The target was a MIP18 family-like domain-containing protein from Acidimicrobiaceae.

Target sequence: MVEETAKKEILDLAWSALRGVIDPELALDIVALGLIYRMEFVEDRLECDMTLTTLGCPVSESMPIQVQEVLERCCSTEVEVKLVWSPPWGVEMIDPVSAKALGLRR

Starting nanobody, numbered sequentially along the chain: QVQLQESGGGLVQAGGSLRLSCAASGNTFSINAMGWYRQAPGKERELVASILGSFLTDYADSVKGRFTISRDNAKNTVYLQMNSLKPEDTAVYYCAAMNTADLYGGDDIETGYKYWGQGTQVTVSS

Computed backbone of the complex, before any changes:
């Protein structure tokens, strides 16, 4: 059983580690892009739902594997990463500071 | 260093079209975002259209459906196709560009666009 305090610490590590995963087209980290839809413990497993900026691109096969590996490496816990497409990703998902700097409205 | 040069501005009748071009030169390999701003006399400079990477576009509400931003395959030139032009589109149009990695370095970023062209005048007569 993973204790509640340890789960919080693992979640903080997980979010930090994913900041090192860069979208190769946009050169922004996947957290800033809003590509991580859910990250939480379900019982003792860390679950991560993520999406991508486009369907059918080559990174759709490799990015979830990279995220799985990063989380397994950083967190010493069972990890499950799922690629999801709902809701569809849009520019409104980009973190507000980055969006403003990019000149994006809404 | 990146240098931007706009072209394609001019005088056009309302309802007409123009295509603006912005050629980037210098250390362009790190440029991940480009955009078009415009400034009319007595008004603040406003973002018209932006393209992040090669495909992710955004537009000001006032130009949606009329203007299209695009970027060539070599990533050194960005275009603004302006259709159904109105007198209200009259402005100096500026090309702007950024390296998105610069977003990680500044506390004080109002906008990340650091590179700017000299501007090209677009005048739409009624």
């Amino acid at each position: 059983m993973v204790e509640e305090t340890a789960k919080k610490e693992i979640l903080d590590l997980a979010w930090s580690a994913l900041r090192g995963v860069i979208d190769p087209e946009l050169a922004l980290d996947i957290v800033a892009l809003g590509l991580i839809y859910r990250m939480e413990f379900v019982e003792d497993r860390l679950e991560c739902d993520m999406t991508l900026t486009t369907l059918g691109c080559p990174v759709s096969e490799s990015m979830p594997i990279q995220v799985q590996e990063v989380l397994e490496r950083c967190c010493s816990t069972e990890v499950e990463v799922k690629l999801v497409w709902s809701p569809p990703w849009g520019v409104e998902m980009i973190d507000p500071v980055s969006a403003k700097a990019l000149g994006l409205r809404r | 260093q990146v240098q931007l040069q706009e072209s394609g501005g001019g005088l056009v009748q309302a309802g007409g079209s123009l295509r603006l071009s912005c050629a980037a030169s210098g250390n362009t390999f790190s440029i991940n975002a480009m955009g078009w701003y415009r400034q009319a006399p007595g008004k603040e400079r406003e973002l018209v259209a932006s393209i992040l990477g090669s495909f992710l576009t955004d537009y000001a509400d006032s130009v949606k459906g009329r203007f299209t931003i695009s970027r060539d395959n070599a990533k050194n030139t960005v275009y603004l196709q302006m259709n159904s032009l109105k007198p209200e589109d009259t402005a100096v149009y500026y090309c702007a560009a950024m390296n998105t990695a610069d977003l990680y370095g500044g506390d004080d970023i109002e906008t990340g666009y650091k590179y700017w062209g000299q501007g090209t005048q677009v005048t739409v007569s009624s």

All structures and binding effects described here were predicted by computation, and none was measured experimentally.

## Variant 1: S54V/L56M/T111S

S54V/L56M/T111S made the modelled interaction much weaker than in the starting design, which remained the incumbent. Binder S54 had hydrogen-bonded to target E25, binder L56 had rested against target W89 and V91, and binder T111 had only grazed the target. The variant could not be placed reliably. Losing the serine hydroxyl may have mattered, but the changes were not separated.

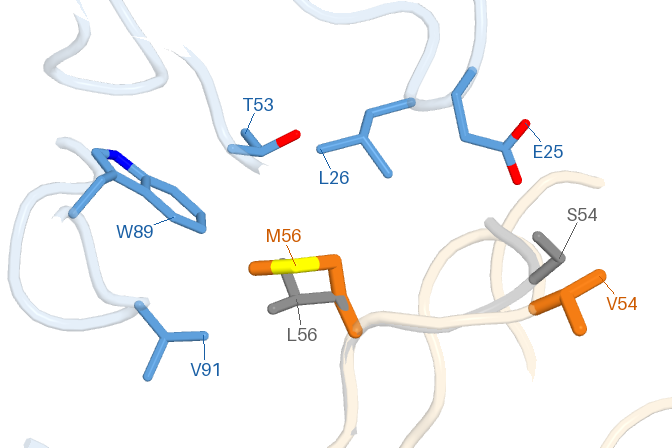
L56M and S54V laid onto the earlier pose near target E25, W89 and V91, with old side chains gray, new ones orange and target residues blue. Only one of the repeated predictions is pictured each time, with dashes for its possible hydrogen bonds; the text counts only contacts that most of the models share.

## Variant 2: M34V/Y104G/G106S

M34V/Y104G/G106S was predicted to be tolerated, but was not kept. Removing the binder's tyrosine cost its packing against target L28 and D29 and its hydrogen bonds to D29. Position 34 stayed out of the interface, and binder S106 merely brushed target V97. New contacts from binder L103 to target L28 and A101 may have compensated.

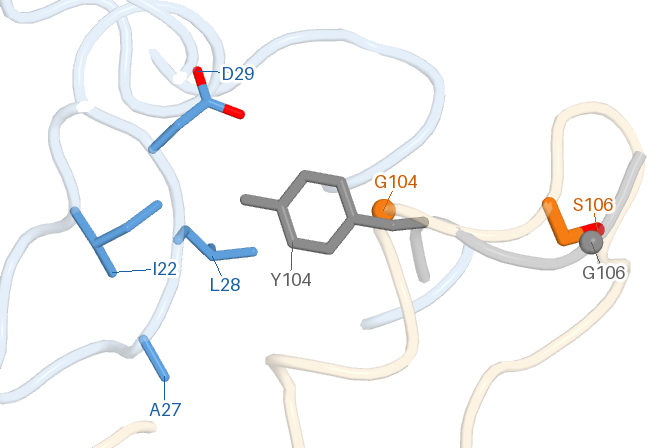
Y104G and G106S beside target A27, L28 and D29.

## Variant 3: I109L

I109L left the modelled interaction essentially unchanged, and the incumbent stood. The isoleucine's marginal contact with target A101 disappeared, suggesting that it had contributed little.

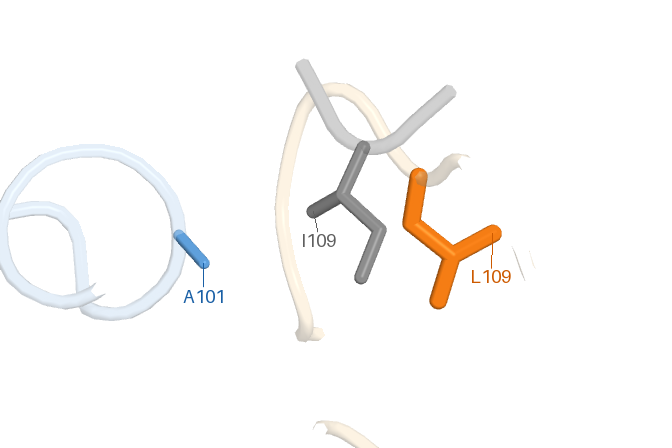
I109L near target A101.

## Variant 4: G53A/F55Y/G112S

With G53A/F55Y/G112S, the modelled interaction became weaker. Binder A53 now lay against target E25 and L26, and binder S112 against target A101, while the tyrosine replaced the phenylalanine's packing with hydrogen bonds to target E25 and T53. However, binder S54 lost its hydrogen bonds to target E25, which may have outweighed the gains.

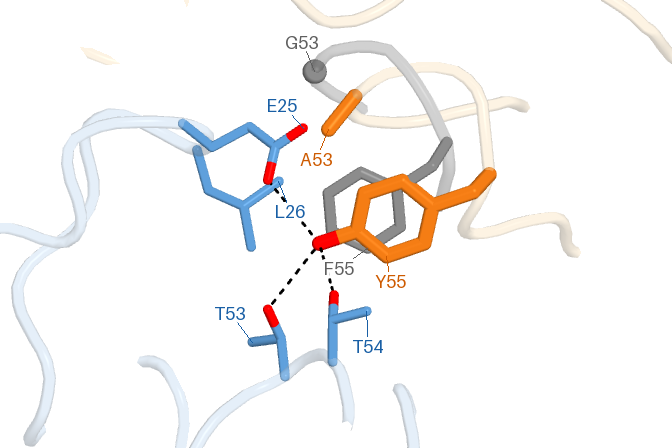
F55Y and G53A with target E25, L26 and T53.

## Variant 5: G53H

G53H alone was predicted to be damaging. The histidine reached target L26, but target E25 lost its hydrogen bonds to binder S54 and its packing with binder F55. A side chain in place of this glycine apparently disturbed how the neighbouring CDR2 residues met the target loop.

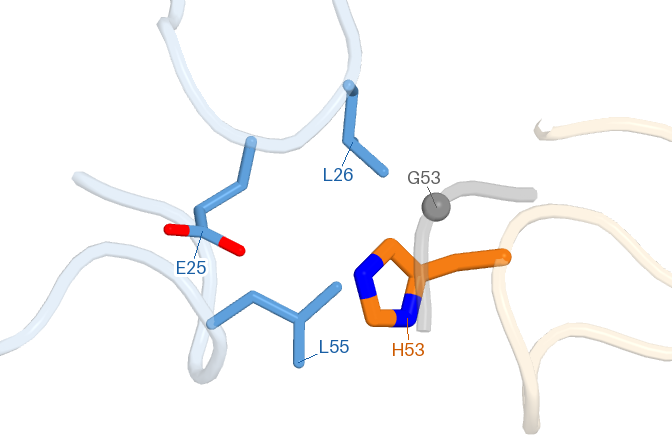
G53H near target E25, L26 and L55.

## Variant 6: L103E

L103E weakened the modelled interaction greatly. The leucine, in CDR3, had lain against target L102, whereas glutamate left no dependable binding arrangement. A carboxylate is costly to remove from water, and this hydrophobic patch probably offered it little in return.

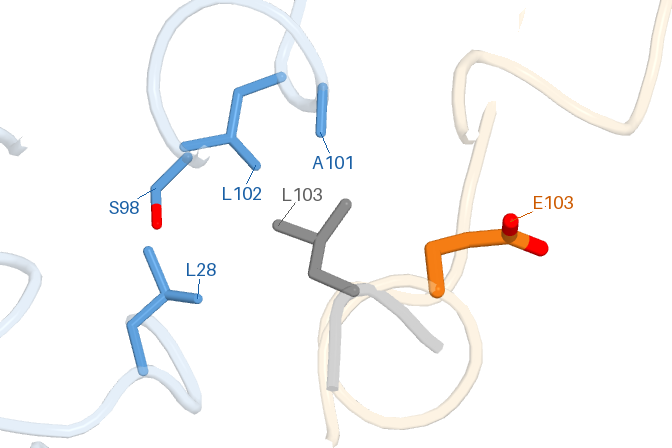
L103E among target L28, S98, A101 and L102.

## Variant 7: N32L/F55S/M98K

The prediction for N32L/F55S/M98K was severely damaging. Binder F55 had covered target E25, L26 and T53, binder M98 had met target L102, and binder N32 had been peripheral. The new contacts could not be resolved. Either removing the ring or bringing a charge near the target leucine could have been responsible.

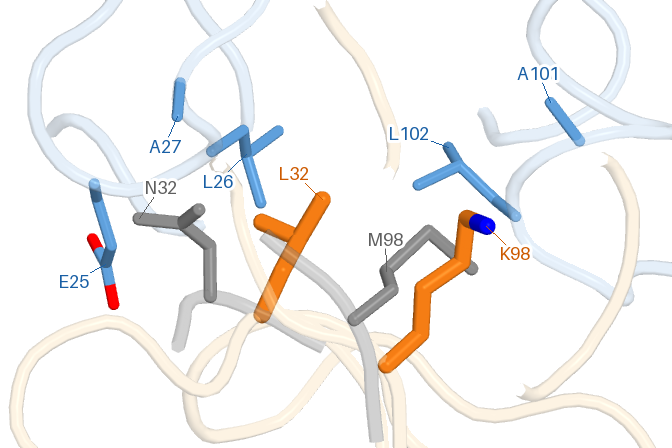
N32L and M98K near target L26, A27 and L102.

## Variant 8: L52R/S54T/Y113F

L52R/S54T/Y113F gave a far weaker modelled interaction, with no trustworthy placement. Arginine replaced a leucine that had bridged target L26 and L102, threonine added a branch beside target E25, and phenylalanine replaced a tyrosine hydrogen-bonded to the backbone of target L102. A charge between leucines was a plausible cause, though not an isolated one.

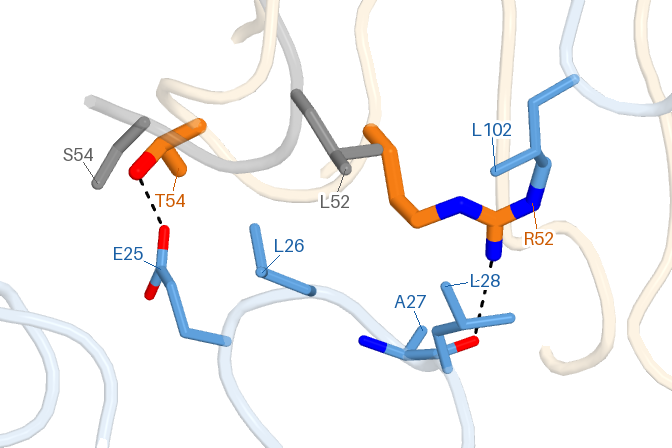
L52R and S54T with target E25, L26, L28 and L102.

## Variant 9: N32E/M98W/L103T

N32E/M98W/L103T was predicted to be highly damaging. Binder M98 and L103 had both leaned on target L102, while binder N32 had skimmed target L26 and A27. Because the variant's position was uncertain, the effects of added charge, added bulk and a shorter, polar side chain could not be distinguished.

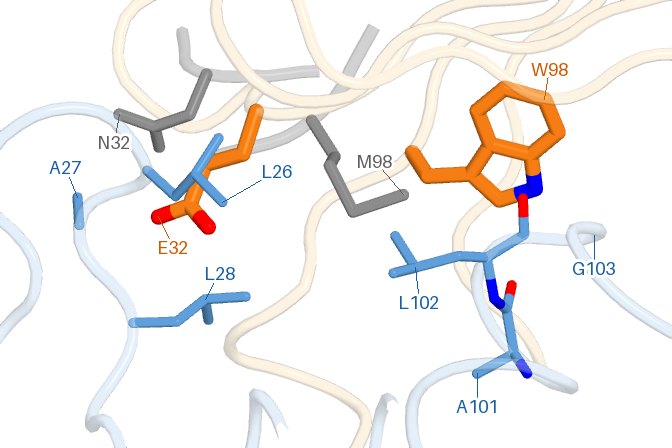
M98W and N32E near target L26, A27, A101 and L102.

## Variant 10: F55W/D58N/G112D

F55W/D58N/G112D made the modelled interaction stronger and became the incumbent. In a shifted pose, the tryptophan hydrogen-bonded to target E25 and packed against target L26 and L55. Unlike a phenyl ring, an indole offers a hydrogen-bond donor as well as a broad face. Binder N58 kept the aspartate's contact with target L104, but hydrogen-bonded to the target backbone at L102 and G103 instead of R105. Binder D112 made no lasting contact.

Elsewhere, binder N32 and S50 gained hydrogen bonds to the target backbone at A27 and L102, respectively. Binder L47 left target G103, binder L56 left target W89, and binder S54 lost a backbone hydrogen bond to target E25.

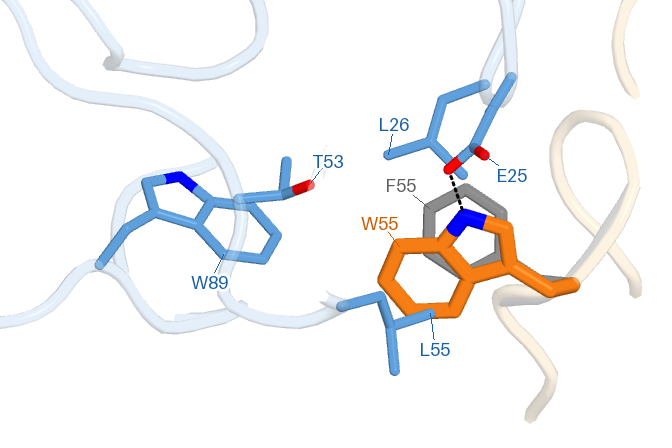
F55W near target E25, L26 and L55, with the old binder laid onto the new pose.

## Variant 11: W55F

After the reversion W55F, the modelled interaction was much weaker than the new incumbent's. Phenylalanine still touched target E25, but lacked the hydrogen bond and the packing against target L26 and L55. The pose moved again, and the new hydrogen bonds of binder N32 and S50 vanished. This isolated the tryptophan as important, at least alongside binder N58 and D112, and it was retained.

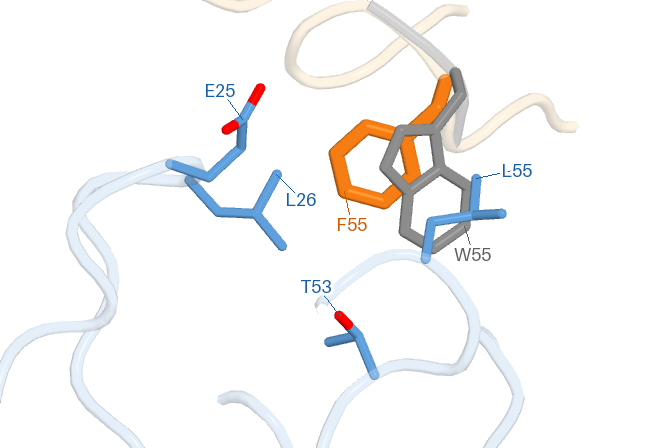
W55F near target E25, L26 and L55, with the old binder superposed on the new pose.

## Variant 12: G53N

G53N was predicted to be very damaging. The glycine had sat at the edge of contact with target E25 and L26, and asparagine yielded no convincing complex. Together with the alanine and histidine variants, this suggested a need for glycine's small size or backbone flexibility.

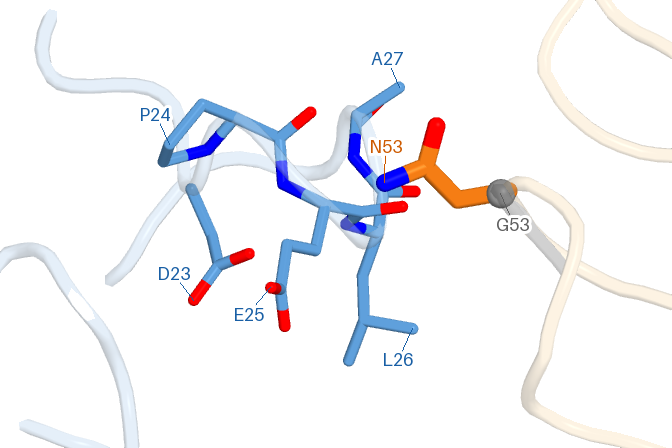
G53N laid onto the earlier pose beside target D23 to A27.

## Variant 13: D108E

D108E weakened the modelled interaction. Neither acidic residue engaged the target consistently, and binder W55 even gained packing against target T53 and T54. The contacts did not explain this result.

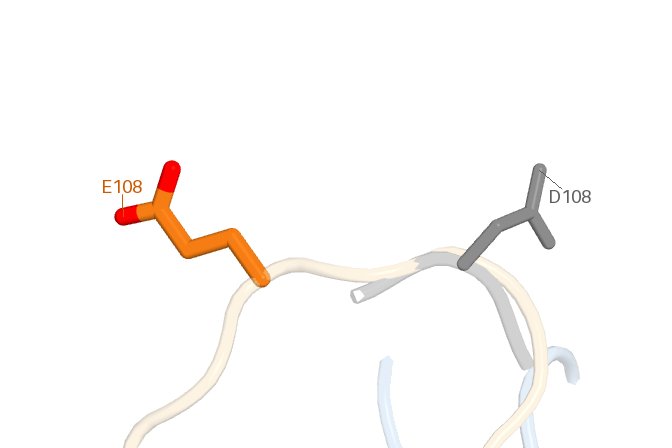
D108E, with the old binder laid onto the new pose and no target residue close enough to draw.

## Variant 14: L52I

The modelled interaction became far weaker with L52I. Leucine had nestled among target L26, L28 and L102, but its isomer left the binder without a well-defined position. As both are hydrophobic, shape was the likely explanation: isoleucine branches closer to the backbone and may have fitted this cluster poorly.

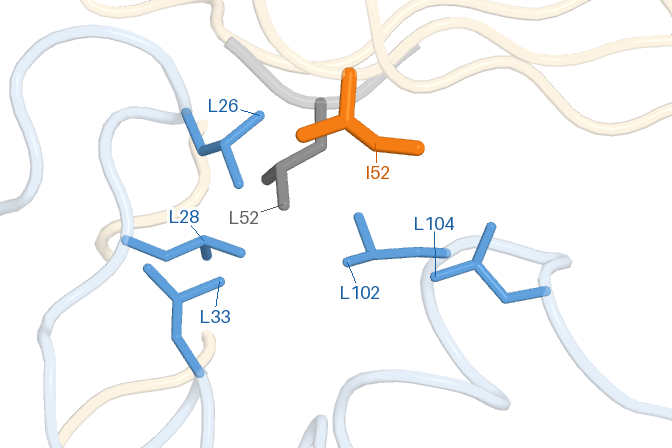
L52I among target L26, L28, L33, L102 and L104.

## Variant 15: Y104H/D108G/Y113L

Y104H/D108G/Y113L was tolerated in the prediction, without displacing the incumbent. Binder Y104 had by now hydrogen-bonded to target D95 and packed against target V97, which histidine only grazed. Binder L113 lost the tyrosine's hydrogen bond to the backbone of target A101, and position 108 remained out of contact. Both tyrosines therefore seemed dispensable.

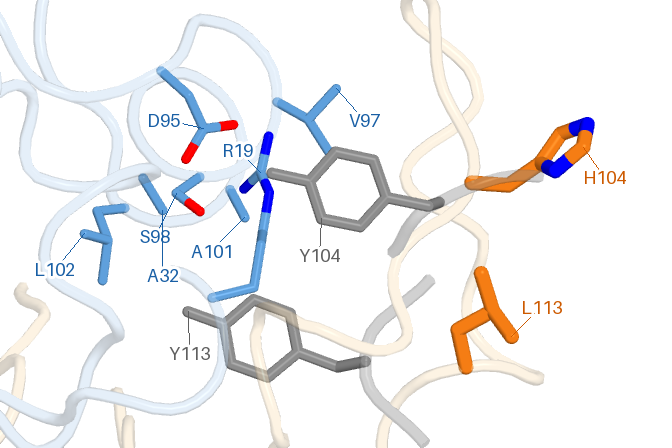
Y104H and Y113L near target D95, V97 and A101.

## Variant 16: I109G

I109G made no appreciable difference to the modelled interaction and was not carried forward. It removed packing against target K100, again suggesting that this binder position added little.

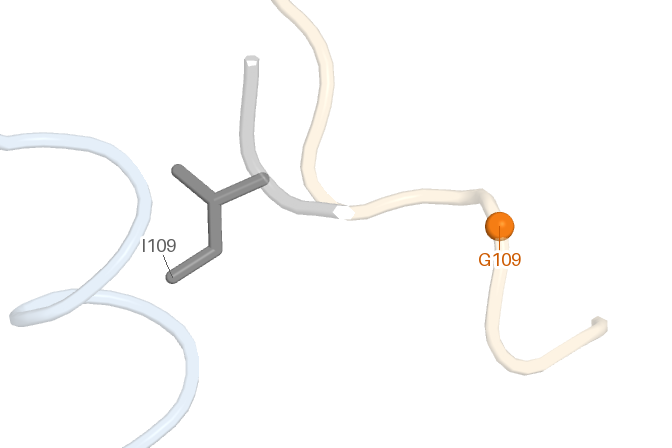
I109G, with the old binder superposed on the new pose and no target residue within drawing range.

## Variant 17: T100V

T100V was predicted to be advantageous and became the incumbent. In the shifted pose, threonine had only skimmed target L28 and S98, whereas valine packed against both. Exchanging a hydroxyl for a methyl at nearly constant size probably suited the neighbouring leucine. Binder W55 also gained contact with target T53, although binder S50, L56 and L103 each lost some packing.

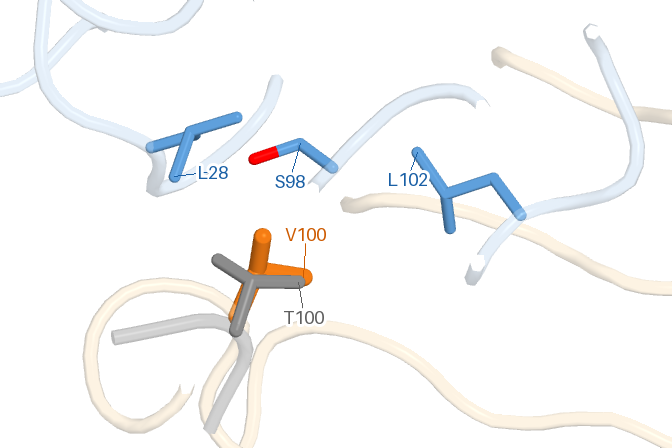
T100V with target L28, S98 and L102.

## Variant 18: L52F/S54H/L103V

L52F/S54H/L103V sharply weakened the modelled interaction, and no reliable arrangement emerged. Binder L52 had occupied the target's leucine cluster, binder S54 had hydrogen-bonded to the backbone of target E25, and binder L103 had met target V97. Crowding by the new rings was plausible, but no single change could be blamed.

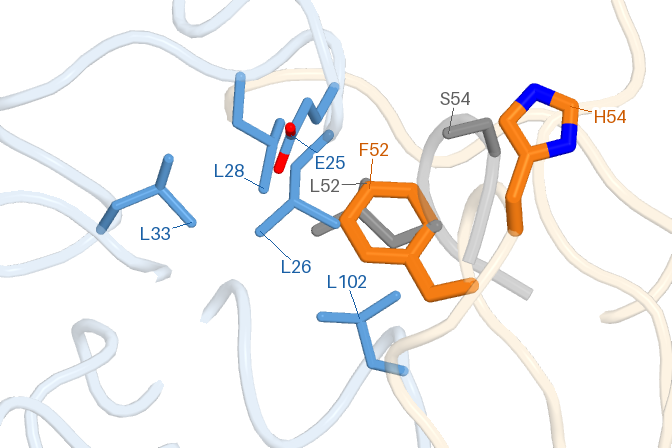
L52F and S54H near target E25, L26, L28 and L102.

## The final design

The best design was variant 17, which carried F55W/D58N/T100V/G112D. Its modelled interaction was much stronger than that of the starting nanobody, although confidence in the predicted interface was moderate.

Final sequence: QVQLQESGGGLVQAGGSLRLSCAASGNTFSINAMGWYRQAPGKERELVASILGSWLTNYADSVKGRFTISRDNAKNTVYLQMNSLKPEDTAVYYCAAMNVADLYGGDDIETDYKYWGQGTQVTVSS

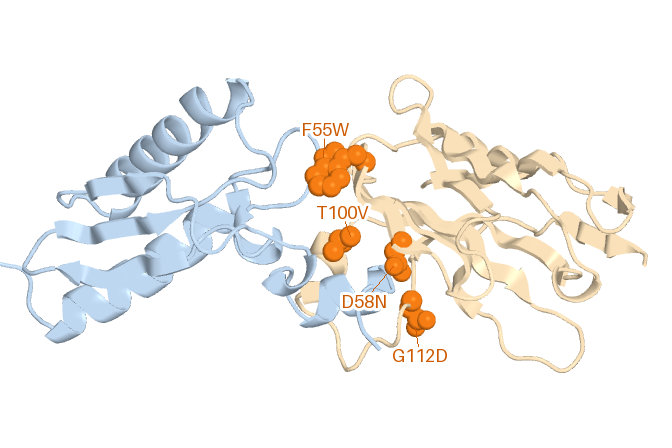
The final complex, with the target pale blue, the binder pale orange and side chains that differ from the start as orange spheres.

Against this target, the predictions favored closely fitted hydrophobic side chains on the surface around target L26, L28 and L102, bordered by hydrogen bonds. On the binder, this meant leucine at 52, valine rather than threonine at 100, and tryptophan at 55, which combined packing with a hydrogen bond to target E25. Glycine was preferred at 53, next to the serine at 54 that held the same glutamate's backbone. Binder N32, S50 and N58 bonded to the target backbone, and binder L56, M98 and L103 supplied further nonpolar contacts, though most of these were not tested individually.

The predictions disfavored every tested replacement of binder L52 or G53, a return to phenylalanine at 55, glutamate at 103 and, for unclear reasons, glutamate at 108. Combinations that altered binder S54 or M98 also fared poorly, whereas binder positions 104, 109 and 113 could give up contacts at little predicted cost.